A nanobody against a RelE/ParE family toxin

The surface covered by this nanobody consisted of two neighbouring helices and an adjoining strand of a type II toxin-antitoxin system RelE/ParE family toxin from Holophagaceae. All structures and binding effects described here were computed, not measured.

Target sequence: MATLKILFTDRALREMREILGFIAQDNPGAASDLAEQIMKSLDNKARFPKSGRRIPEAPDHPARELILPPCRIFYSMNEKALHVLGLIRSEQQFLLSRLGH

Starting nanobody: QVQLVETGGGLVQAGGSLRLSCAASGNFFLINSMGWYRQAPGKQRELVAAIIGSRRIDYADSVQGRFTISRDNAKNAVYLQMNSLTPEDTAVYFCNARVLELGREPSFLDYWGQGTQVTVSS

Co-folded model of the target and the binder:
């Protein structure tokens, strides 16, 4: 099976930095654990991109979600790459604009 | 870019102790792990001890019970207390840090110190 390249949008990169940076203020080890889990889970999705769920708040949108507490991670794919579109904490409100890049 | 500075190596008699120190500096987002590897002449570099994430600590079997790794997160530093040293511990000890670098393709990168010689005489 081909493994898709993983690419972050500018929004997704900012959001990852914000979530991990906030955790790291008090617990750098926990931030590191979460970062590793995020990257491992995205690698799994790069191998099996259709295994992620459709987004319940936007079921007609082609993007998918990966649930990795405390995060929800949104991504899309084409033949060449898996694009990470955004990351939110699970308690944050979902906004459709987050998927537009 | 991460720079790693090792201190604490030297010559010690068998049964003795040494304490190695390594501090990370430079521009980085998040250190995933820090630890030590060692390489004796003619041998491959091998793991000695590492701290990964919040609570994973790995030791090589040959040093378990004699060596203790610890970390100071405020200084981005890792320490190796080496007790009950034997001549088989003689090697160059290298500090390692695995760092998450952010960008369009985030990745973990390994950084290495220059190494510090530990020599244990009989």
């Amino acid at each position: 099976m081909a493994t898709l390249k993983i690419l972050f949008t500018d929004r997704a990169l900012r959001e990852m930095r914000e979530i991990l940076g906030f955790i790291a203020q008090d617990n750098p080890g926990a931030a590191s654990d979460l970062a590793e889990q995020i990257m491992k889970s995205l690698d799994n999705k790069a191998r099996f991109p259709k295994s992620g769920r459709r987004i319940p708040e936007a079921p007609d949108h082609p993007a998918r979600e990966l649930i990795l507490p405390p995060c929800r991670i949104f991504y899309s794919m084409n033949e060449k790459a898996l694009h990470v579109l955004g990351l939110i904490r699970s308690e944050q409100q979902f906004l459709l604009s987050r998927l537009g890049h | 870019q991460v720079q790693l500075v090792e201190t604490g190596g030297g010559l010690v008699q068998a049964g003795g102790s040494l304490r190695l120190s390594c501090a990370a500096s430079g521009n980085f987002f998040l250190i995933n792990s820090m630890g030590w590897y060692r390489q004796a002449p003619g041998k491959q570099r091998e793991l000695v001890a590492a701290i990964i994430g919040s609570r994973r600590i790995d030791y090589a079997d040959s040093v378990q019970g004699r060596f203790t790794i610890s970390r100071d997160n405020a200084k981005n530093a890792v320490y190796l207390q080496m007790n009950s040293l034997t001549p088989e511990d003689t090697a160059v000890y290298f500090c390692n840090a695995r760092v998450l670098e952010l960008g369009r393709e985030p990745s973990f990168l390994d950084y290495w110190g220059q190494g510090t010689q530990v020599t244990v005489s009989s």

Residues are numbered sequentially along each chain, without an antibody numbering scheme. In the starting complex, Phe29 and Leu30 of CDR1 lay against the target's helices, while Asn32 hydrogen-bonded to target Ser32 and Ser54 of CDR2 to target Asp33. CDR3 ran across the helices to the strand, where its Glu105 formed a salt bridge with target Lys5. Each mutant was built from and compared with the reference, the best design up to that point.

As a result of Arg104Ile in CDR3, predicted affinity held about level. Arginine had made a backbone-to-backbone hydrogen bond with target Phe8. Isoleucine kept it and added packing on target Leu7, to no evident benefit. A main-chain bond can survive a change of side chain, which may explain the tolerance. The starting design remained the reference.

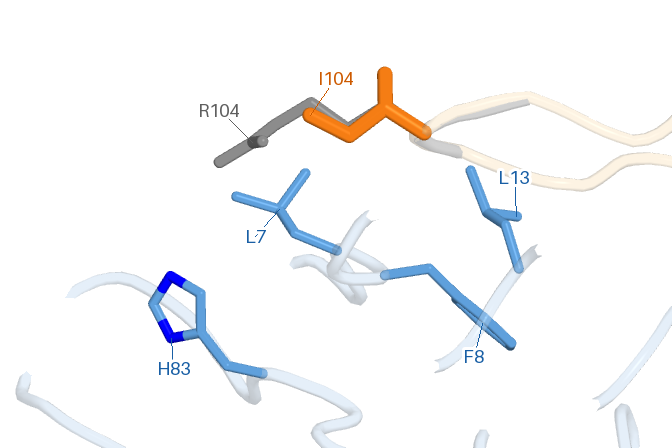
Arg104Ile beside target Leu7, Phe8 and Leu13, with the old side chain in gray, the new one in orange and target residues in blue. The close-ups each come from a single predicted structure, whose polar contacts are dashed; a bond that most other predictions lack is treated as absent in the text.

The model suggested that Leu30Gly in CDR1 severely hindered recognition. Leucine had packed on target Ala31 and Ser32, and without it the nanobody could not be placed reliably. Glycine removes the nonpolar side chain and loosens the backbone, and either effect could have unseated the loop.

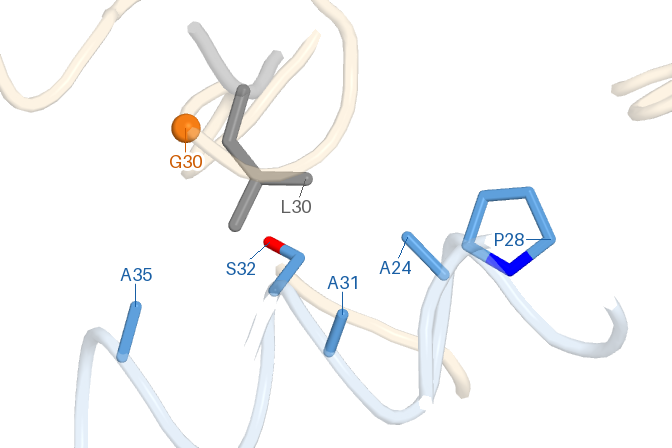
Leu30Gly near target Pro28, Ala31 and Ser32.

Once Leu100Trp and Leu102Val were introduced into CDR3, the modelled interaction weakened. Tryptophan packed on target Met16, Ala35 and Met39, where leucine had made only glancing contact. Valine, however, reached just Arg17 of the Leu13, Met16 and Arg17 patch that Leu102 had covered. The nanobody's Asn32 also lost its backbone bond to target Ser32, and Phe108 left target Met39. Crowding by the indole or the shorter reach of valine could have been responsible.

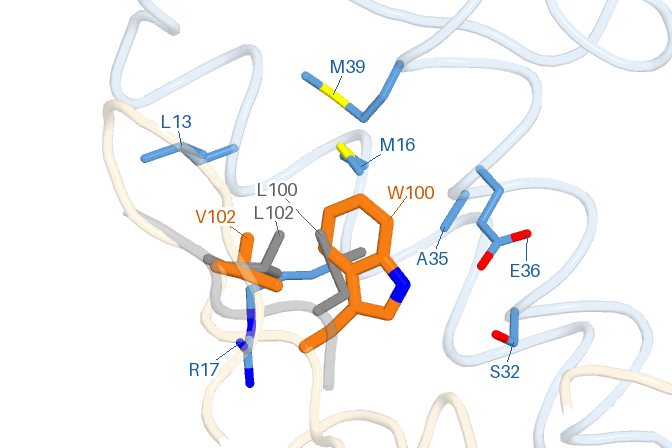
Leu100Trp and Leu102Val among target Leu13, Met16, Arg17, Ala35 and Met39.

The mutant carrying Gly103Pro and Arg104Pro was predicted to bind about as tightly as the reference. Both prolines only brushed the target. The backbone bond to target Phe8 disappeared, as did the hold of Glu105 on target Lys5 and Leu7, while Pro106 gained packing on target Leu13 and Met16. CDR3 seemed to have traded contact with the strand for contact with the helix.

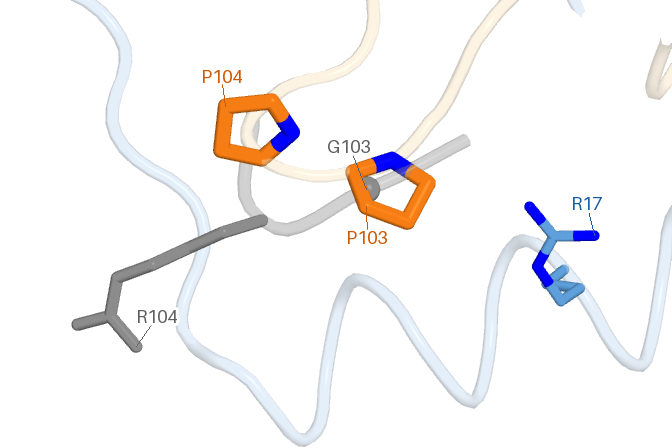
Gly103Pro and Arg104Pro near target Arg17, with the old binder laid onto the new pose.

Combining Ser54Ile with Leu102Arg gave what was probably a far worse binder, for which no dependable pose emerged. Ser54 had packed on target Gly29 and hydrogen-bonded to Asp33, and isoleucine has no hydroxyl to offer a carboxylate. Arginine at 102 brought a positive charge to a largely nonpolar patch beside target Arg17. Either change was a plausible cause.

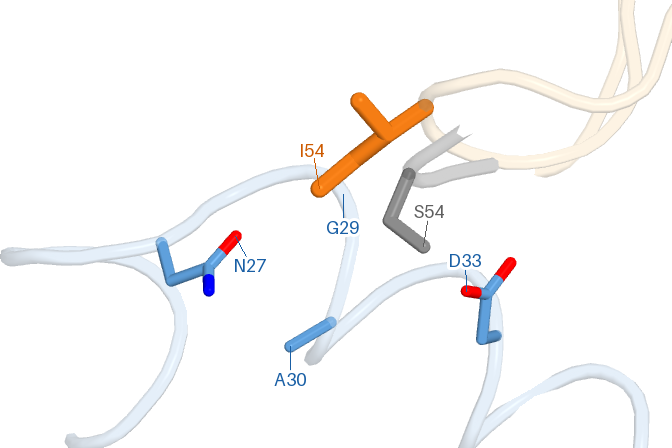
Ser54Ile near target Gly29, Ala30 and Asp33.

With Leu100Met alone, computed affinity was essentially unchanged. Methionine packed on target Met16, Ala35 and Met39, as tryptophan had, where leucine made little contact. Filling this space more fully thus appeared to bring no advantage, and leucine was retained.

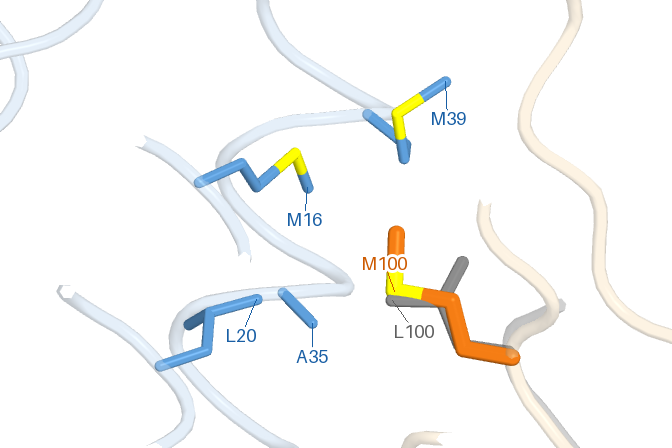
Leu100Met beside target Met16, Leu20, Ala35 and Met39.

According to the model, Arg56Glu in CDR2 impaired recognition. Neither side chain touched the target consistently, so direct contacts did not explain the loss. Longer-range repulsion was one possibility, since the helix facing CDR2 carried the acidic Asp33 and Glu36.

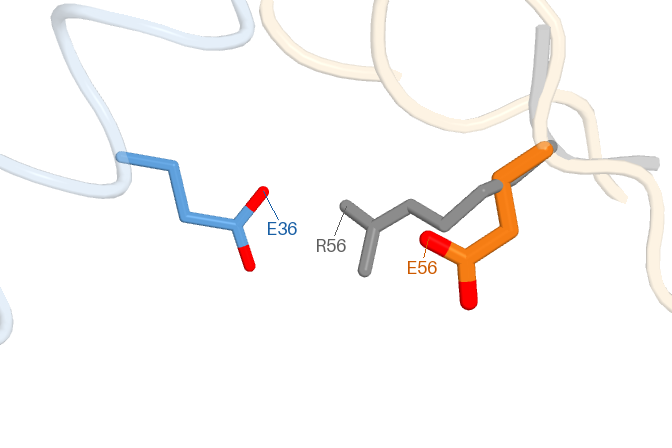
Arg56Glu and target Glu36.

After Asn32His and Leu109Val were introduced, the predicted interaction strengthened. Histidine kept the backbone bond to target Ser32 and gave up asparagine's side-chain bond, but packed on Ser32 and Glu36 and hydrogen-bonded to the latter. Phe29 gained contact with target Gly21, while Leu30 lost Ser32. Position 109 in CDR3 had no lasting contact before or after. An imidazole suits a neighbouring carboxylate, making histidine the likelier contributor, although the substitutions were not separated. Both entered the new reference.

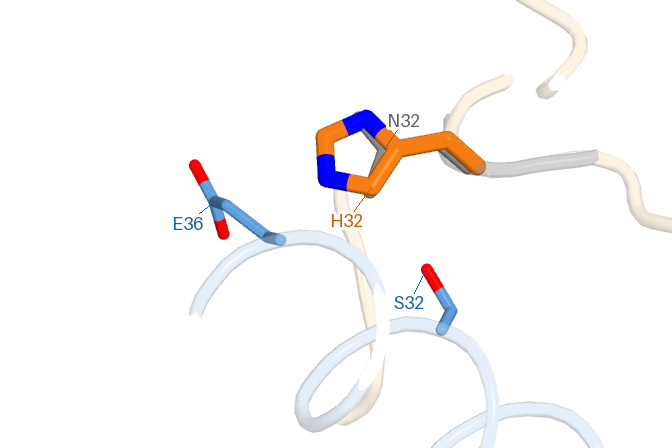
Asn32His beside target Ser32 and Glu36.

The Pro106Asn mutant was expected to bind less tightly than this reference. Asparagine packed on target Phe8 and Met39 just as proline had, but Phe29 lost target Gly21 and Leu102 lost target Leu13. A polar amide was probably a poor match for these hydrophobic neighbours.

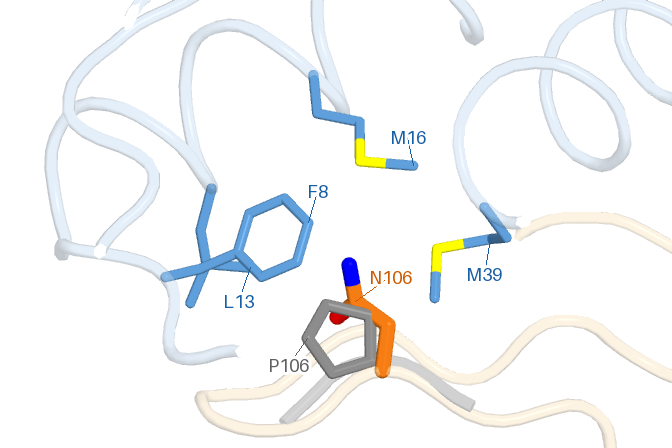
Pro106Asn among target Phe8, Leu13, Met16 and Met39.

His32Leu probably made a worse binder. Leucine preserved the backbone bond and packing at target Ser32 but lost both packing and hydrogen bonding at Glu36, and Phe29 again left target Gly21. The position appeared to reward a polar group able to reach the glutamate, which nonpolar bulk could not replace.

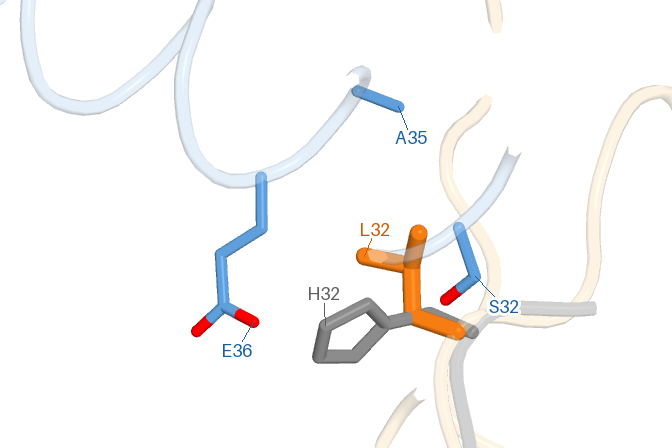
His32Leu near target Ser32, Ala35 and Glu36.

As a result of Arg104Leu and Phe108Glu, predicted affinity fell. Position 104 lost its contacts with target Leu7 and Phe8, and glutamate abandoned the packing of Phe108 on target Met39. The Glu105 salt bridge also broke, and new backbone bonds from Ser54 to target Gly29 and Leu102 to target Arg17 did not compensate. Given the earlier tolerance at 104, placing an acid near target Met39 and Glu36 was the more suspect change, though it was not tested alone.

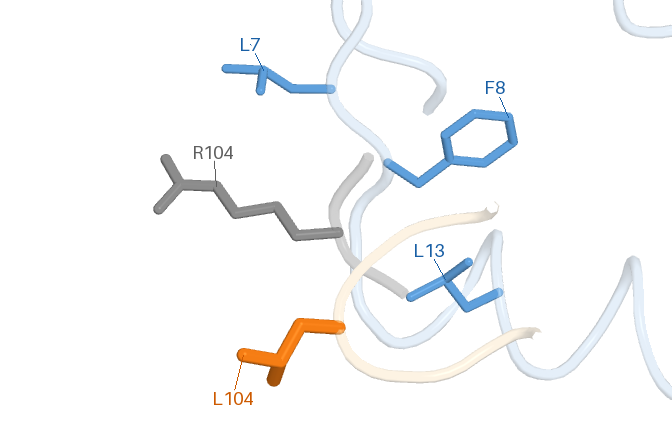
Arg104Leu near target Leu7, Phe8 and Leu13.

The model indicated that Arg104Pro by itself had little effect on recognition. Packing on target Leu7 was lost, but the backbone bond to Phe8 persisted, presumably through the carbonyl, since proline has no amide hydrogen. Phe108 gained target Ala35 and Leu102 lost target Leu13. The arginine side chain again seemed dispensable, but it stayed in the reference.

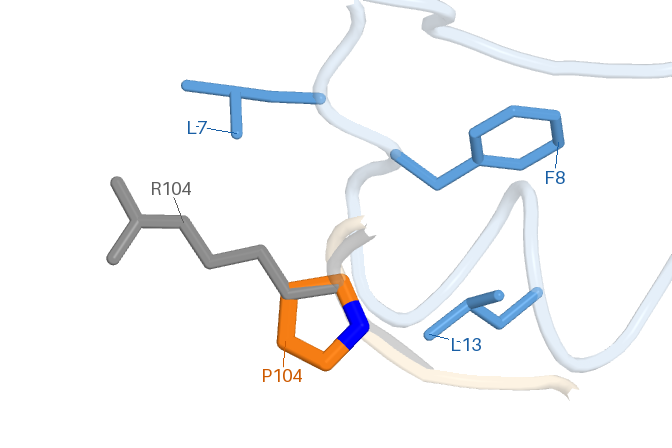
Arg104Pro beside target Leu7, Phe8 and Leu13.

Once Pro106Val was in place, the computed interaction grew stronger. Valine packed on the same target residues, Phe8 and Met39. Elsewhere, Leu30 regained target Ser32, Ser54 formed a backbone bond with target Gly29, His32 switched to bonding the backbone of target Ser32, and Leu102 lost target Leu13. A compact, branched hydrocarbon may have fitted the site better than proline's ring or asparagine's amide. This mutant became the reference.

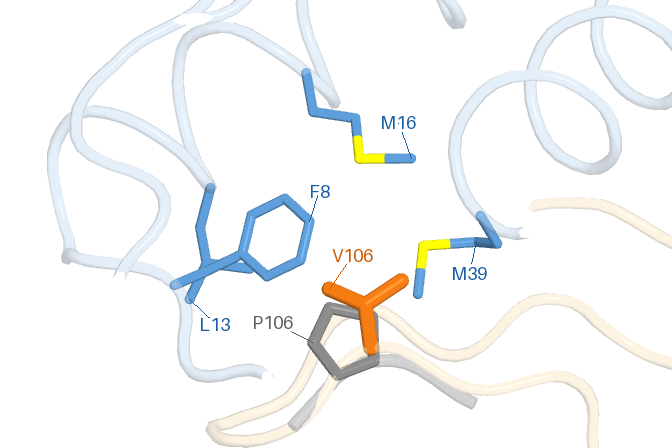
Pro106Val among target Phe8, Leu13, Met16 and Met39.

The mutant with Arg104Val and Val106Trp was predicted to bind far less tightly. Val104 packed on target Leu7 and bonded to the Phe8 backbone, where arginine now only grazed them. Tryptophan extended beyond target Phe8 and Met39 to Met16 and Ile38, but Phe108 lost target Ala35 and His32 lost its packing on target Ser32. The large ring may have pushed its neighbours out of place, although its effect was not isolated.

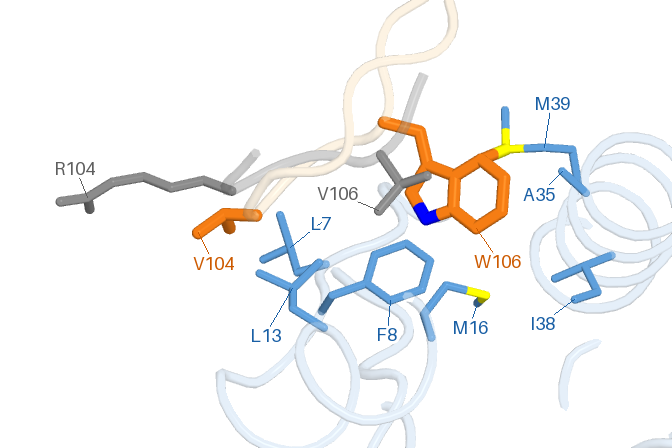
Arg104Val and Val106Trp among target Leu7, Phe8, Met16, Ile38 and Met39.

Gly53Asn together with Phe108Ser probably produced a much poorer binder, and its position on the target was uncertain. Gly53 in CDR2 had lain close to target Gly29, Ser32 and Asp33, perhaps with no room for a side chain. Serine removed the ring that had covered target Ala35, Glu36 and Met39. The loss could not be assigned to either alone.

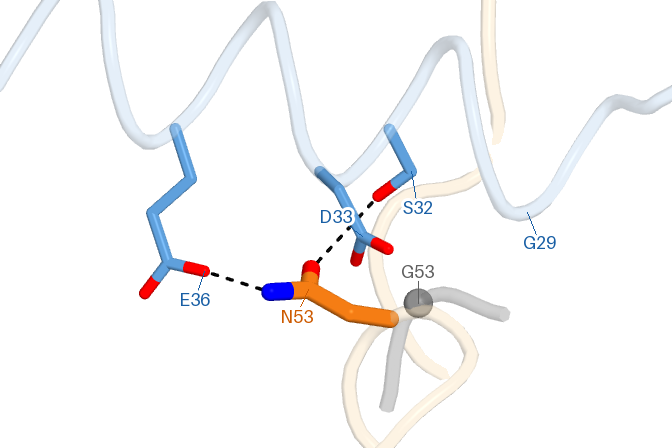
Gly53Asn near target Gly29, Ser32, Asp33 and Glu36.

With Gly103Arg in CDR3, predicted affinity rose. Glycine had skimmed target Leu13, arginine only skimmed Phe8 and Leu13, and His32 lost its bond to the target Ser32 backbone. The contacts did not account for the gain. The substitution was carried into the reference.

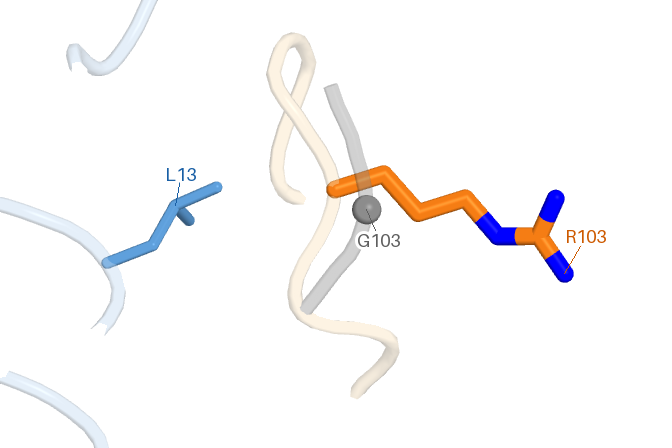
Gly103Arg near target Leu13.

The model suggested that Arg103Thr left recognition much as it was. Threonine made the same faint contacts with target Phe8 and Leu13, so arginine's charge and length seemed unnecessary. Both residues may have steadied the loop relative to glycine, although proline, tried only alongside Arg104Pro, had brought no gain. Arginine was kept.

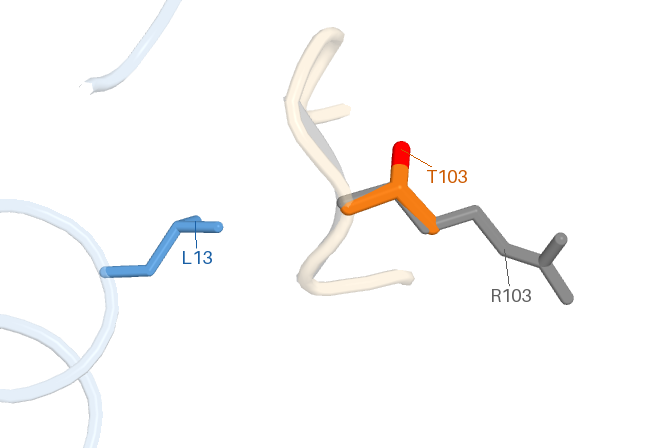
Arg103Thr near target Leu13.

The best design overall carried Asn32His, Gly103Arg, Pro106Val and Leu109Val. It was predicted to bind far better than the starting nanobody, with a confidently modelled interface.

Final sequence: QVQLVETGGGLVQAGGSLRLSCAASGNFFLIHSMGWYRQAPGKQRELVAAIIGSRRIDYADSVQGRFTISRDNAKNAVYLQMNSLTPEDTAVYFCNARVLELRREVSFVDYWGQGTQVTVSS

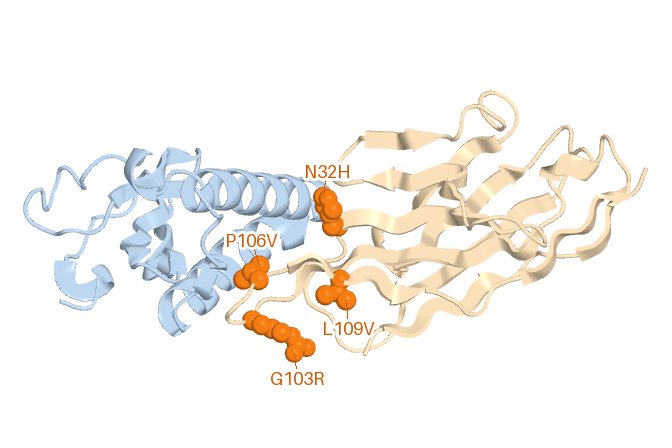
The final complex, with the target in pale blue, the binder in pale orange and side chains that differ from the start as orange spheres.

The predictions favored nonpolar coverage of the target's helices, with the nanobody's Phe29 on Arg17, Leu20 and Gly21, Leu30 on Pro28, Ala31 and Ser32, Leu102 on Met16 and Arg17, and Phe108 on Ala35, Glu36 and Met39. They favored a compact hydrophobic residue at 106, against target Phe8 and Met39, and polar partners for the acidic helix, with His32 beside target Glu36 and Ser54 bonded to target Asp33. Position 104 and Glu105 met the strand, though those contacts could be traded for others. Position 104 tolerated varied side chains, 100 accepted leucine or methionine, and 103 did best with arginine or threonine. The changes to avoid were glycine at 30, leucine at 32, an acid at 56 and an amide at 106. On the weaker evidence of paired substitutions, the predictions also disfavored tryptophan at 100 or 106 and replacement of Gly53, Ser54, Leu102 or Phe108.